The target is a plasmid stabilization system family protein from the Rhizobium/Agrobacterium group. The site is a largely helical surface, bordered by a short strand and a loop near the N-terminus.

Target sequence: MTRPLIIHPDAAGELNDLYDYIAERSGSDRAWSYVSAVKSFLADLCAYPERGSLRSGAVDGLRIIGFRRRLSIAFVAREGDVLVLGFFYAGRNIDAALLDQRANPTEGP

Starting binder, a nanobody: QVQLQESGGGLVQPGGSLRLSCAASGSIASILSVGWYRQPPGKQREWVATIILETMTRYADSVKGRFAISRDNAKNTVYLQMNDLKPEDTAVYYCNAEYVNTDSWGQGTQVTVSS

Backbone model:
């Protein structure tokens, strides 16, 4: 049985920013094609969530997987779902403190 | 497993506005995209607009600049704001929610634009 996909709101915002970035540089058709492909990849990820590189650190079970060389997707496979924690495009550093906050929102604004 | 319920259809004069709602009864967190489609009288169903996740949107040429799709995550609802309505927009409007292994369709809501 495939786990449902959950995308942290700030991660969804990062994908929106990527769409806007691609649309401004390469046109809306290319941007749409790219984010549609990311959507399909996330659906496939839910079928086989033990992919990517497991990262040790503050975020228990954190995995990083690449998409088409320029996008890193940070996620955790939980018992009941797959939670996407972040999208990092074009050499943006993967921010472990940010991912920890998104995974463990015990100290929210 | 997600059930969809459209609302907001009705009779409106040309140039008027309507806002359609597509409310999801299950977890919206697993919804990858929501699309609006319409079936005009005597014609095949045609695509109108799609939203991926929160704000990534695309529209059919016939509705660009007049229609806007949006999502309210707190209410598990997707909207289609329809402005400057024309008789050609008369149709049954359906929402479709795509999630990981399947999709769901609503029952449809009638929009009639007549003078």

Residues are numbered sequentially along each chain, not by an antibody scheme. All structures and binding effects here are computed rather than measured, and may be mistaken.

At the start, the binder's CDR2 lies across target Ile7, Leu15, Asn16, Tyr19, Trp32 and Val35, and forms a salt bridge to target Asp29. Its CDR3 reaches target Thr2 and Cys46, and all three CDRs meet target Lys39.

## Variant 1: T50N

Binder Thr50, in CDR2, rests against target Trp32. With asparagine there, computed binding goes down, and the variant cannot be placed reliably on the target. A polar amide is probably a poorer partner for the indole ring than threonine, with its methyl group. The starting design is kept.

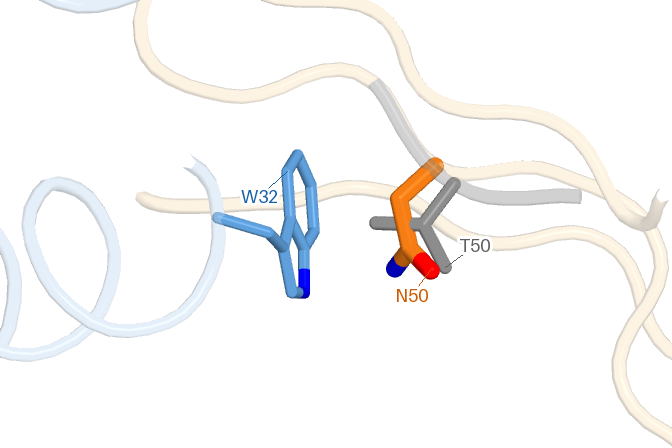
T50N beside target Trp32, with the old side chain in gray, the new one in orange and target residues in blue. Throughout, dashed lines are the polar contacts of just the one model drawn; the text counts only contacts that most of the models share.

## Variant 2: T57P

Binder Thr57 only grazes target Tyr19 and Trp32. Replacing it with proline is expected to hurt, and the edit is dropped. No dependable binding geometry emerges. Proline restricts the backbone and removes an amide hydrogen, so it may disturb the neighboring binder residues 56 and 58, which both engage the target.

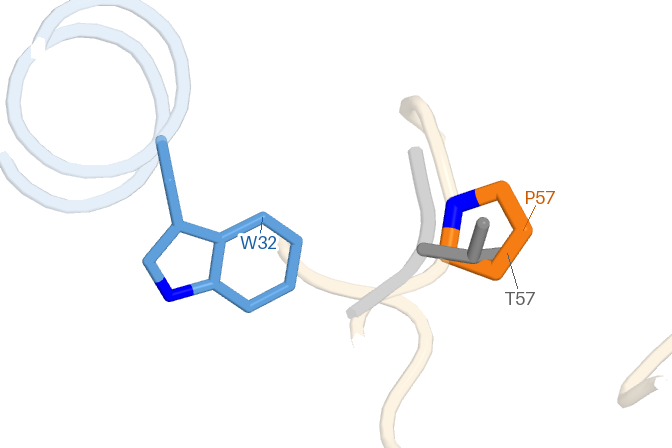
T57P near target Trp32, with the variant superimposed on the earlier design's pose.

## Variant 3: A29G + S33R

Both edits fall in CDR1, where binder Ala29 brushes target Leu5 and binder Ser33 brushes target Lys39. Computed binding goes down, and the starting design stays. The variant's placement is uncertain. Arginine could crowd or repel the lysine, and glycine could loosen the loop, but their effects cannot be separated.

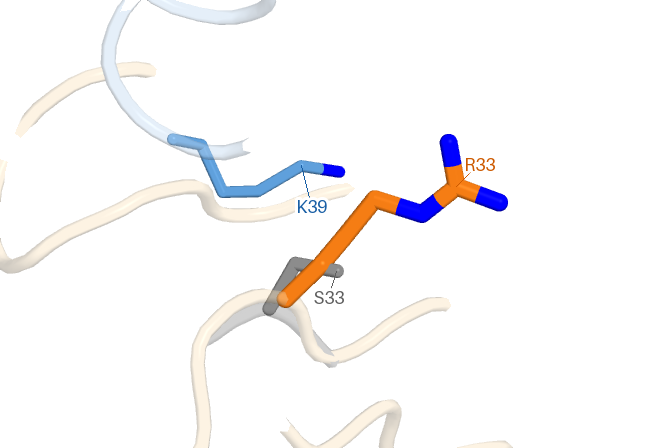
S33R and target Lys39, with the variant overlaid on the earlier pose.

## Variant 4: S30G + I52T

Binder Ser30, in CDR1, makes a glancing contact with target Leu5, while Ile52, in CDR2, nestles among target Trp32, Val35 and Lys39. The pair is expected to hurt badly and is discarded. There is no trustworthy model of the complex. A smaller, polar threonine in a greasy spot is a plausible cause, although the glycine may contribute.

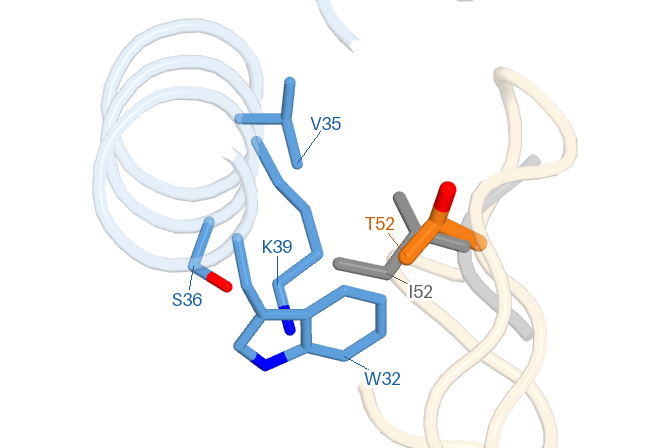
I52T among target Trp32, Val35, Ser36 and Lys39, overlaid on the earlier pose.

## Variant 5: M56I

Binder Met56, in CDR2, lies against target Leu15, Asn16, Tyr19 and Val35. Computed binding goes up with isoleucine, making this the best design so far. Ile56 keeps those partners and adds target Trp32, while binder Leu53 gains contact with target Lys39 and Leu42. A compact, branched side chain probably fits between these helical residues better than flexible methionine. M56I is carried forward.

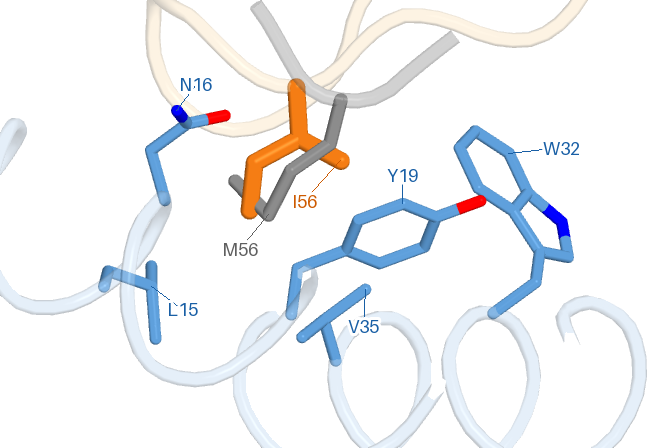
M56I with target Leu15, Asn16, Tyr19, Trp32 and Val35.

## Variant 6: L53F + V100Q

In the M56I design, binder Leu53 in CDR2 contacts target Ile7, Leu15, Lys39 and Leu42, and binder Val100 in CDR3 contacts target Thr2 and Ala43. Computed binding is about unchanged, so the pair is not adopted.

Phe53 has the same partners as leucine, while Gln100 trades valine's packing for a hydrogen bond to the backbone of target Arg3. Binder Leu32 and Ser33 gain packing against target Ile7 and Lys39, respectively, and binder Ile56 loses target Leu15. The edits may each be neutral or may offset one another.

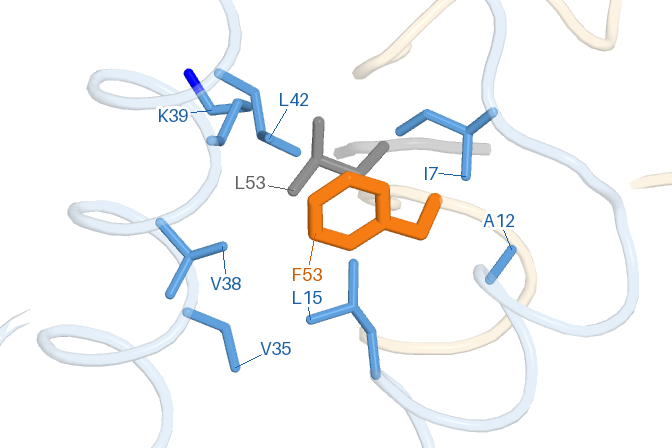
L53F surrounded by target Ile7, Ala12, Leu15, Val35, Val38, Lys39 and Leu42.

## Variant 7: R58K

Binder Arg58, in CDR2, forms a salt bridge with target Asp29 and leans on target Trp32. Lysine is expected to hurt, so arginine stays. Lys58 keeps both interactions, but binder Leu53 loses its packing with target Lys39 and Leu42. Charge alone seems insufficient: arginine's flat guanidinium group may sit better against the indole and help position the loop.

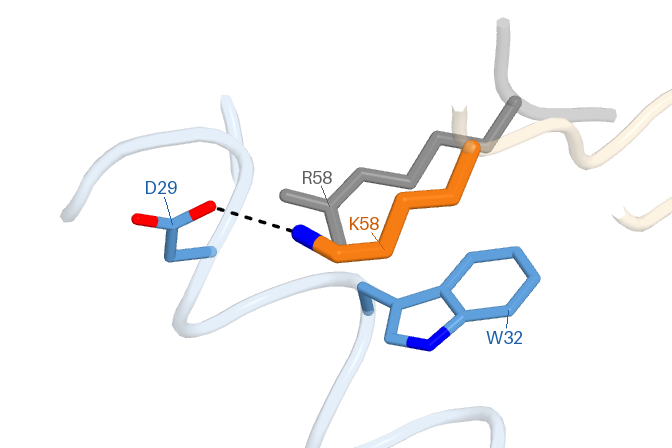
R58K next to target Asp29 and Trp32.

## Variant 8: N101S

In the best design so far, binder Asn101 in CDR3 only skims target Thr2. Serine leaves computed binding roughly level and is not retained. Ser101 touches the threonine just as lightly, and binder Leu53 loses contact with target Leu42. This peripheral position appears to accept either small polar residue.

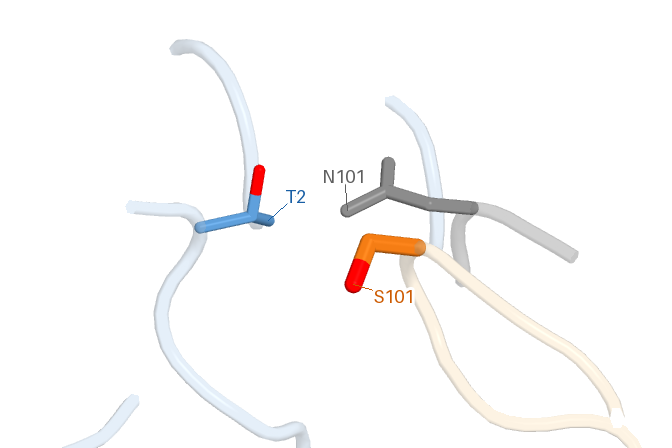
N101S beside target Thr2.

## Variant 9: T55V

Binder Thr55, in CDR2, is in faint contact with target Ala12 and Asn16. Valine is expected to make little difference, and threonine remains. Val55 does settle more closely against both residues. Swapping a hydroxyl for a methyl may gain about as much in packing as it gives up in polar interactions.

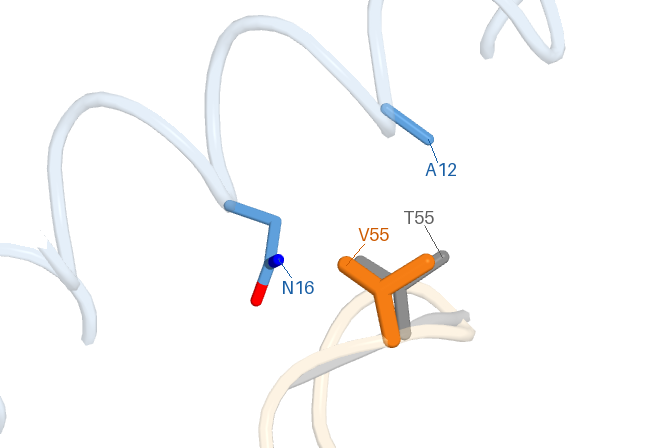
T55V with target Ala12 and Asn16.

## Variant 10: I56G

Binder Ile56 sits among target Leu15, Asn16, Tyr19, Trp32 and Val35. With glycine, computed binding goes down sharply, and the edit is rejected. The bound arrangement is no longer well defined. Removing the side chain presumably leaves this largely hydrophobic patch unfilled and makes CDR2 more flexible.

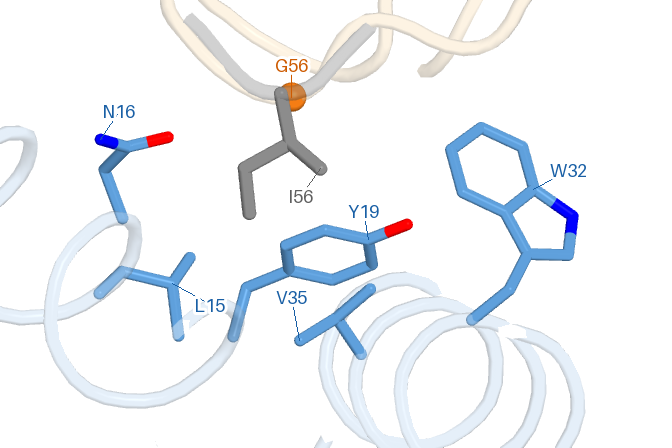
I56G overlaid on the earlier pose, with target Leu15, Asn16, Tyr19, Trp32 and Val35.

## Variant 11: I56W

The same binder isoleucine, lodged between the target's Leu15 and Trp32 helices, becomes tryptophan. This is expected to hurt greatly, so Ile56 stays. The variant has no reliable placement, and the indole is probably too bulky. Taken with methionine and glycine, it suggests that the position needs a hydrophobic side chain of a particular size and shape.

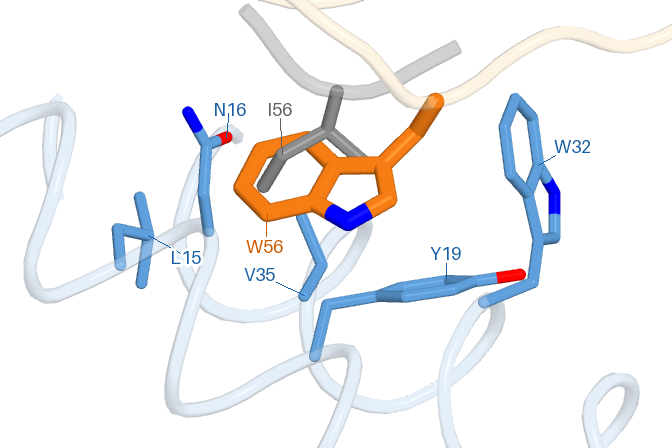
I56W amid target Leu15, Asn16, Tyr19, Trp32 and Val35.

## Variant 12: V100F

Binder Val100 rests on target Thr2 and Ala43. Computed binding goes down with phenylalanine, and valine is kept. The ring touches target Thr2, Pro4 and Cys46 but not Ala43, and binder Leu53 loses target Lys39 and Leu42. Accommodating a large ring in CDR3 may shift the binder enough to loosen the fit of CDR2.

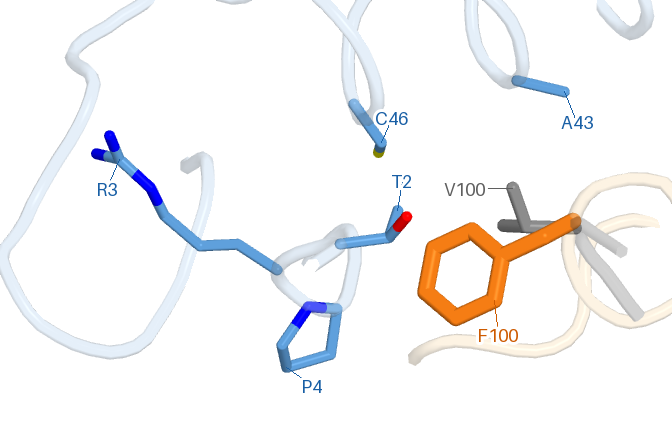
V100F near target Thr2, Arg3, Pro4, Ala43 and Cys46.

## Variant 13: A29L + L53F

Binder Ala29 has no consistent target contact in the M56I design, while binder Leu53 lies against target Ile7, Leu15, Lys39 and Leu42. Computed binding goes up by a large margin. Both edits join M56I in the best design so far.

Phe53 keeps leucine's partners and also reaches target Leu5. Leu29 lightly touches target Leu5 and Ile6, and binder Ser33 now presses against target Lys39. Together the larger side chains probably cover the target's hydrophobic strand more fully. Neither edit is tested alone, and L53F gives no net gain when paired with V100Q, so the credit belongs to the pair.

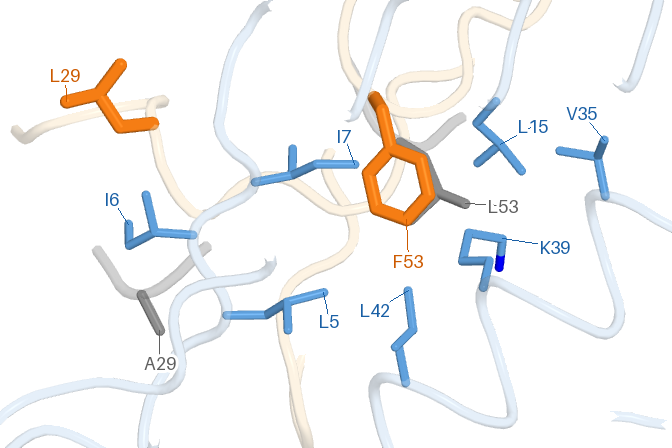
A29L + L53F with target Leu5, Ile6, Ile7, Leu15, Val35, Lys39 and Leu42.

## Variant 14: L32G

Binder Leu32, in CDR1, now spans target Leu5 and Lys39. Glycine is expected to hurt severely and is not kept. Gly32 makes no lasting contact, and binder Phe53 also loses target Leu5. The leucine likely both supplies its own packing and supports the cluster around the phenylalanine.

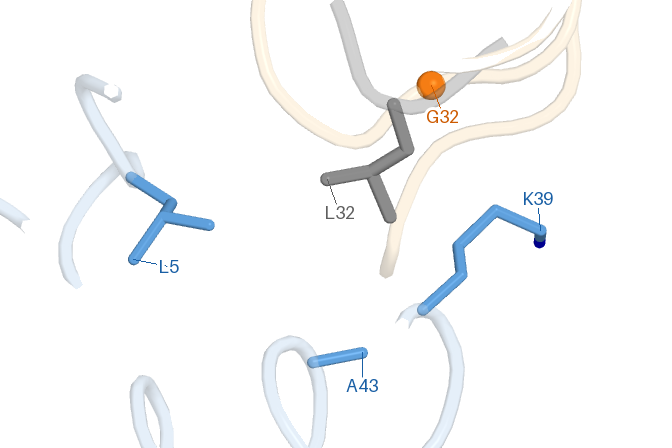
L32G with target Leu5, Lys39 and Ala43.

## Variant 15: L32A

Alanine replaces the same binder leucine between target Leu5 and Lys39. Computed binding goes down steeply, leaving Leu32 in place. Ala32 only just reaches the lysine, and binder Phe53 again parts from target Leu5. A methyl group seems too short, which suggests that glycine's result reflects missing bulk and not just added flexibility.

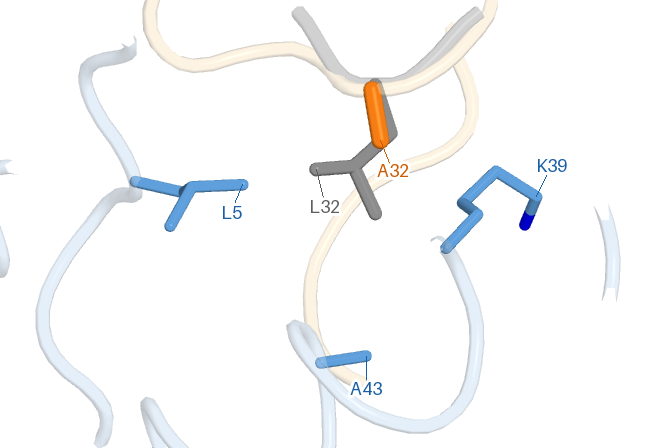
L32A near target Leu5, Lys39 and Ala43.

## Variant 16: L32K

This edit puts a long, charged side chain where binder Leu32 meets target Leu5 and Lys39. It is expected to hurt a great deal and is set aside. No convincing bound structure is obtained. Length apparently cannot substitute for leucine's nonpolar branch, and the positive charge may repel target Lys39.

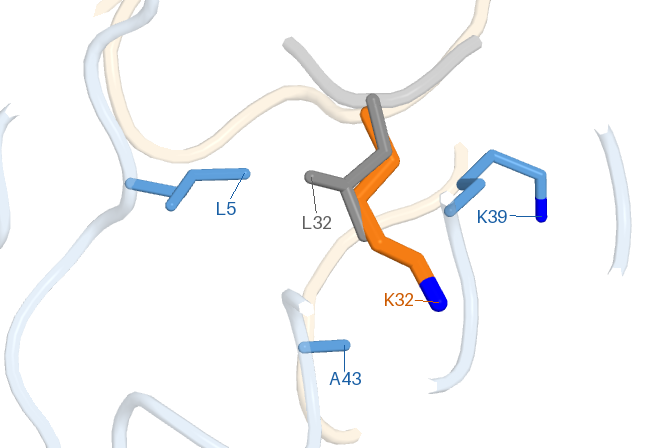
L32K superimposed on the earlier pose, with target Leu5, Lys39 and Ala43.

## Variant 17: S33Y

Binder Ser33 sits against target Lys39 in the best design so far. With tyrosine, computed binding goes far down, so serine stays. The modelled complex is too uncertain to show new contacts. There is probably little room here, a reading also consistent with the earlier variant containing S33R.

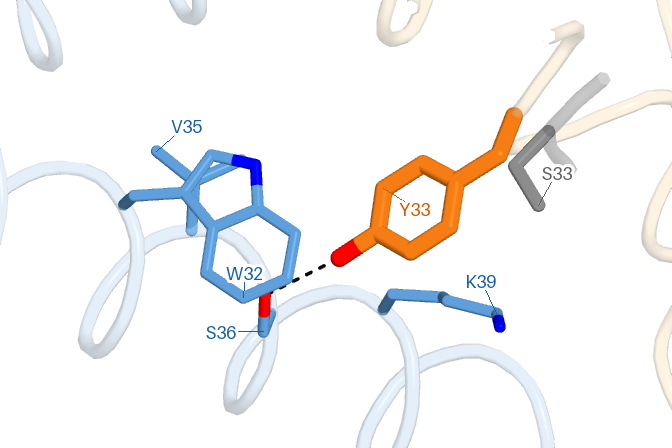
S33Y beside target Trp32, Val35, Ser36 and Lys39.

## Variant 18: E98Q

Binder Glu98, in CDR3, forms a salt bridge with target Lys39. Glutamine, similar in shape but neutral, is expected to hurt markedly, and glutamate is retained. Gln98 still hydrogen-bonds to the lysine. Binder Ser33 switches from packing against that lysine to hydrogen bonding with it, and binder Phe53 loses target Leu5. Neutral hydrogen bonds seem unable to replace the charge pair.

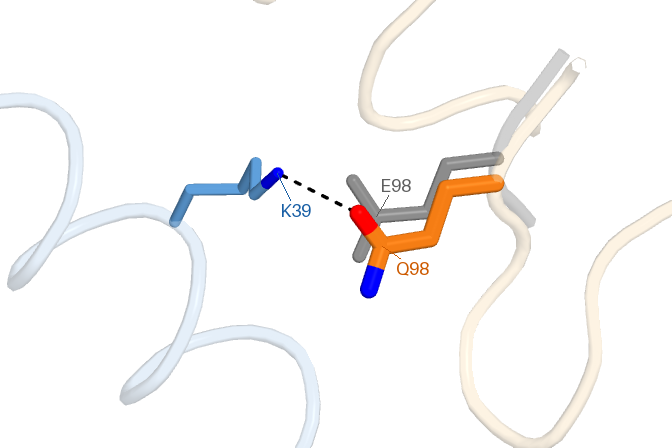
E98Q facing target Lys39.

## Variant 19: L32I

Binder Leu32, in contact with target Leu5 and Lys39, changes to its isomer. Computed binding goes down, though less than with the other replacements here, and leucine is kept. Ile32 holds both partners, but binder Ser33 loses its packing against target Lys39. Branching closer to the backbone may alter how the loop sits.

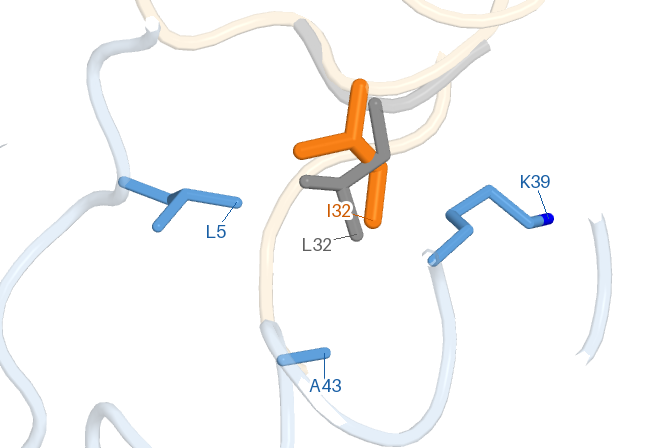
L32I with target Leu5, Lys39 and Ala43.

## The resulting design

The best design overall carries A29L + L53F + M56I. Its computed binding is far above that of the start, and its interface is predicted with confidence.

Final sequence: QVQLQESGGGLVQPGGSLRLSCAASGSILSILSVGWYRQPPGKQREWVATIIFETITRYADSVKGRFAISRDNAKNTVYLQMNDLKPEDTAVYYCNAEYVNTDSWGQGTQVTVSS

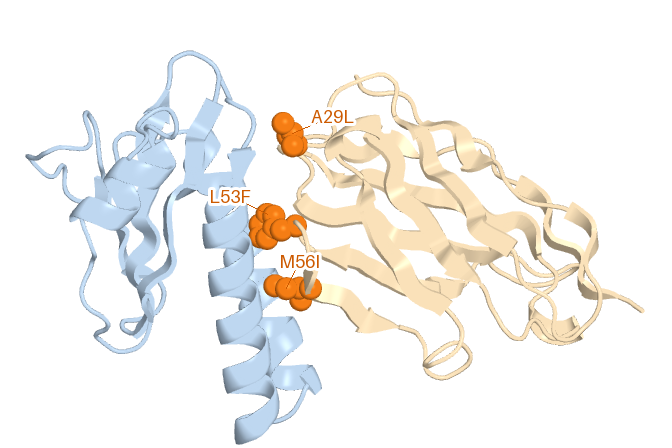
The whole final complex, with the target in pale blue, the binder in pale orange and the side chains that differ from the start as orange spheres.

## What this target wants

The predictions favor a closely fitted hydrophobic center built on CDR2. Isoleucine suits binder position 56, among target Leu15, Tyr19, Trp32 and Val35, with binder Thr50 and Ile52 also covering the tryptophan. Toward the target's strand, they favor binder Phe53 together with Leu29, and leucine at position 32 over every alternative tried.

They also favor keeping the charge pairs: binder Glu98 with target Lys39, and binder Arg58, rather than lysine, with target Asp29. Binder position 33 appears best kept small, while 55 and 101 tolerate the conservative edits tested.

The edits to avoid, by these predictions, are those that shrink or add charge to binder position 32, empty or overfill 56, neutralize 98, or put a bulky ring at 33 or 100, asparagine at 50 or proline at 57.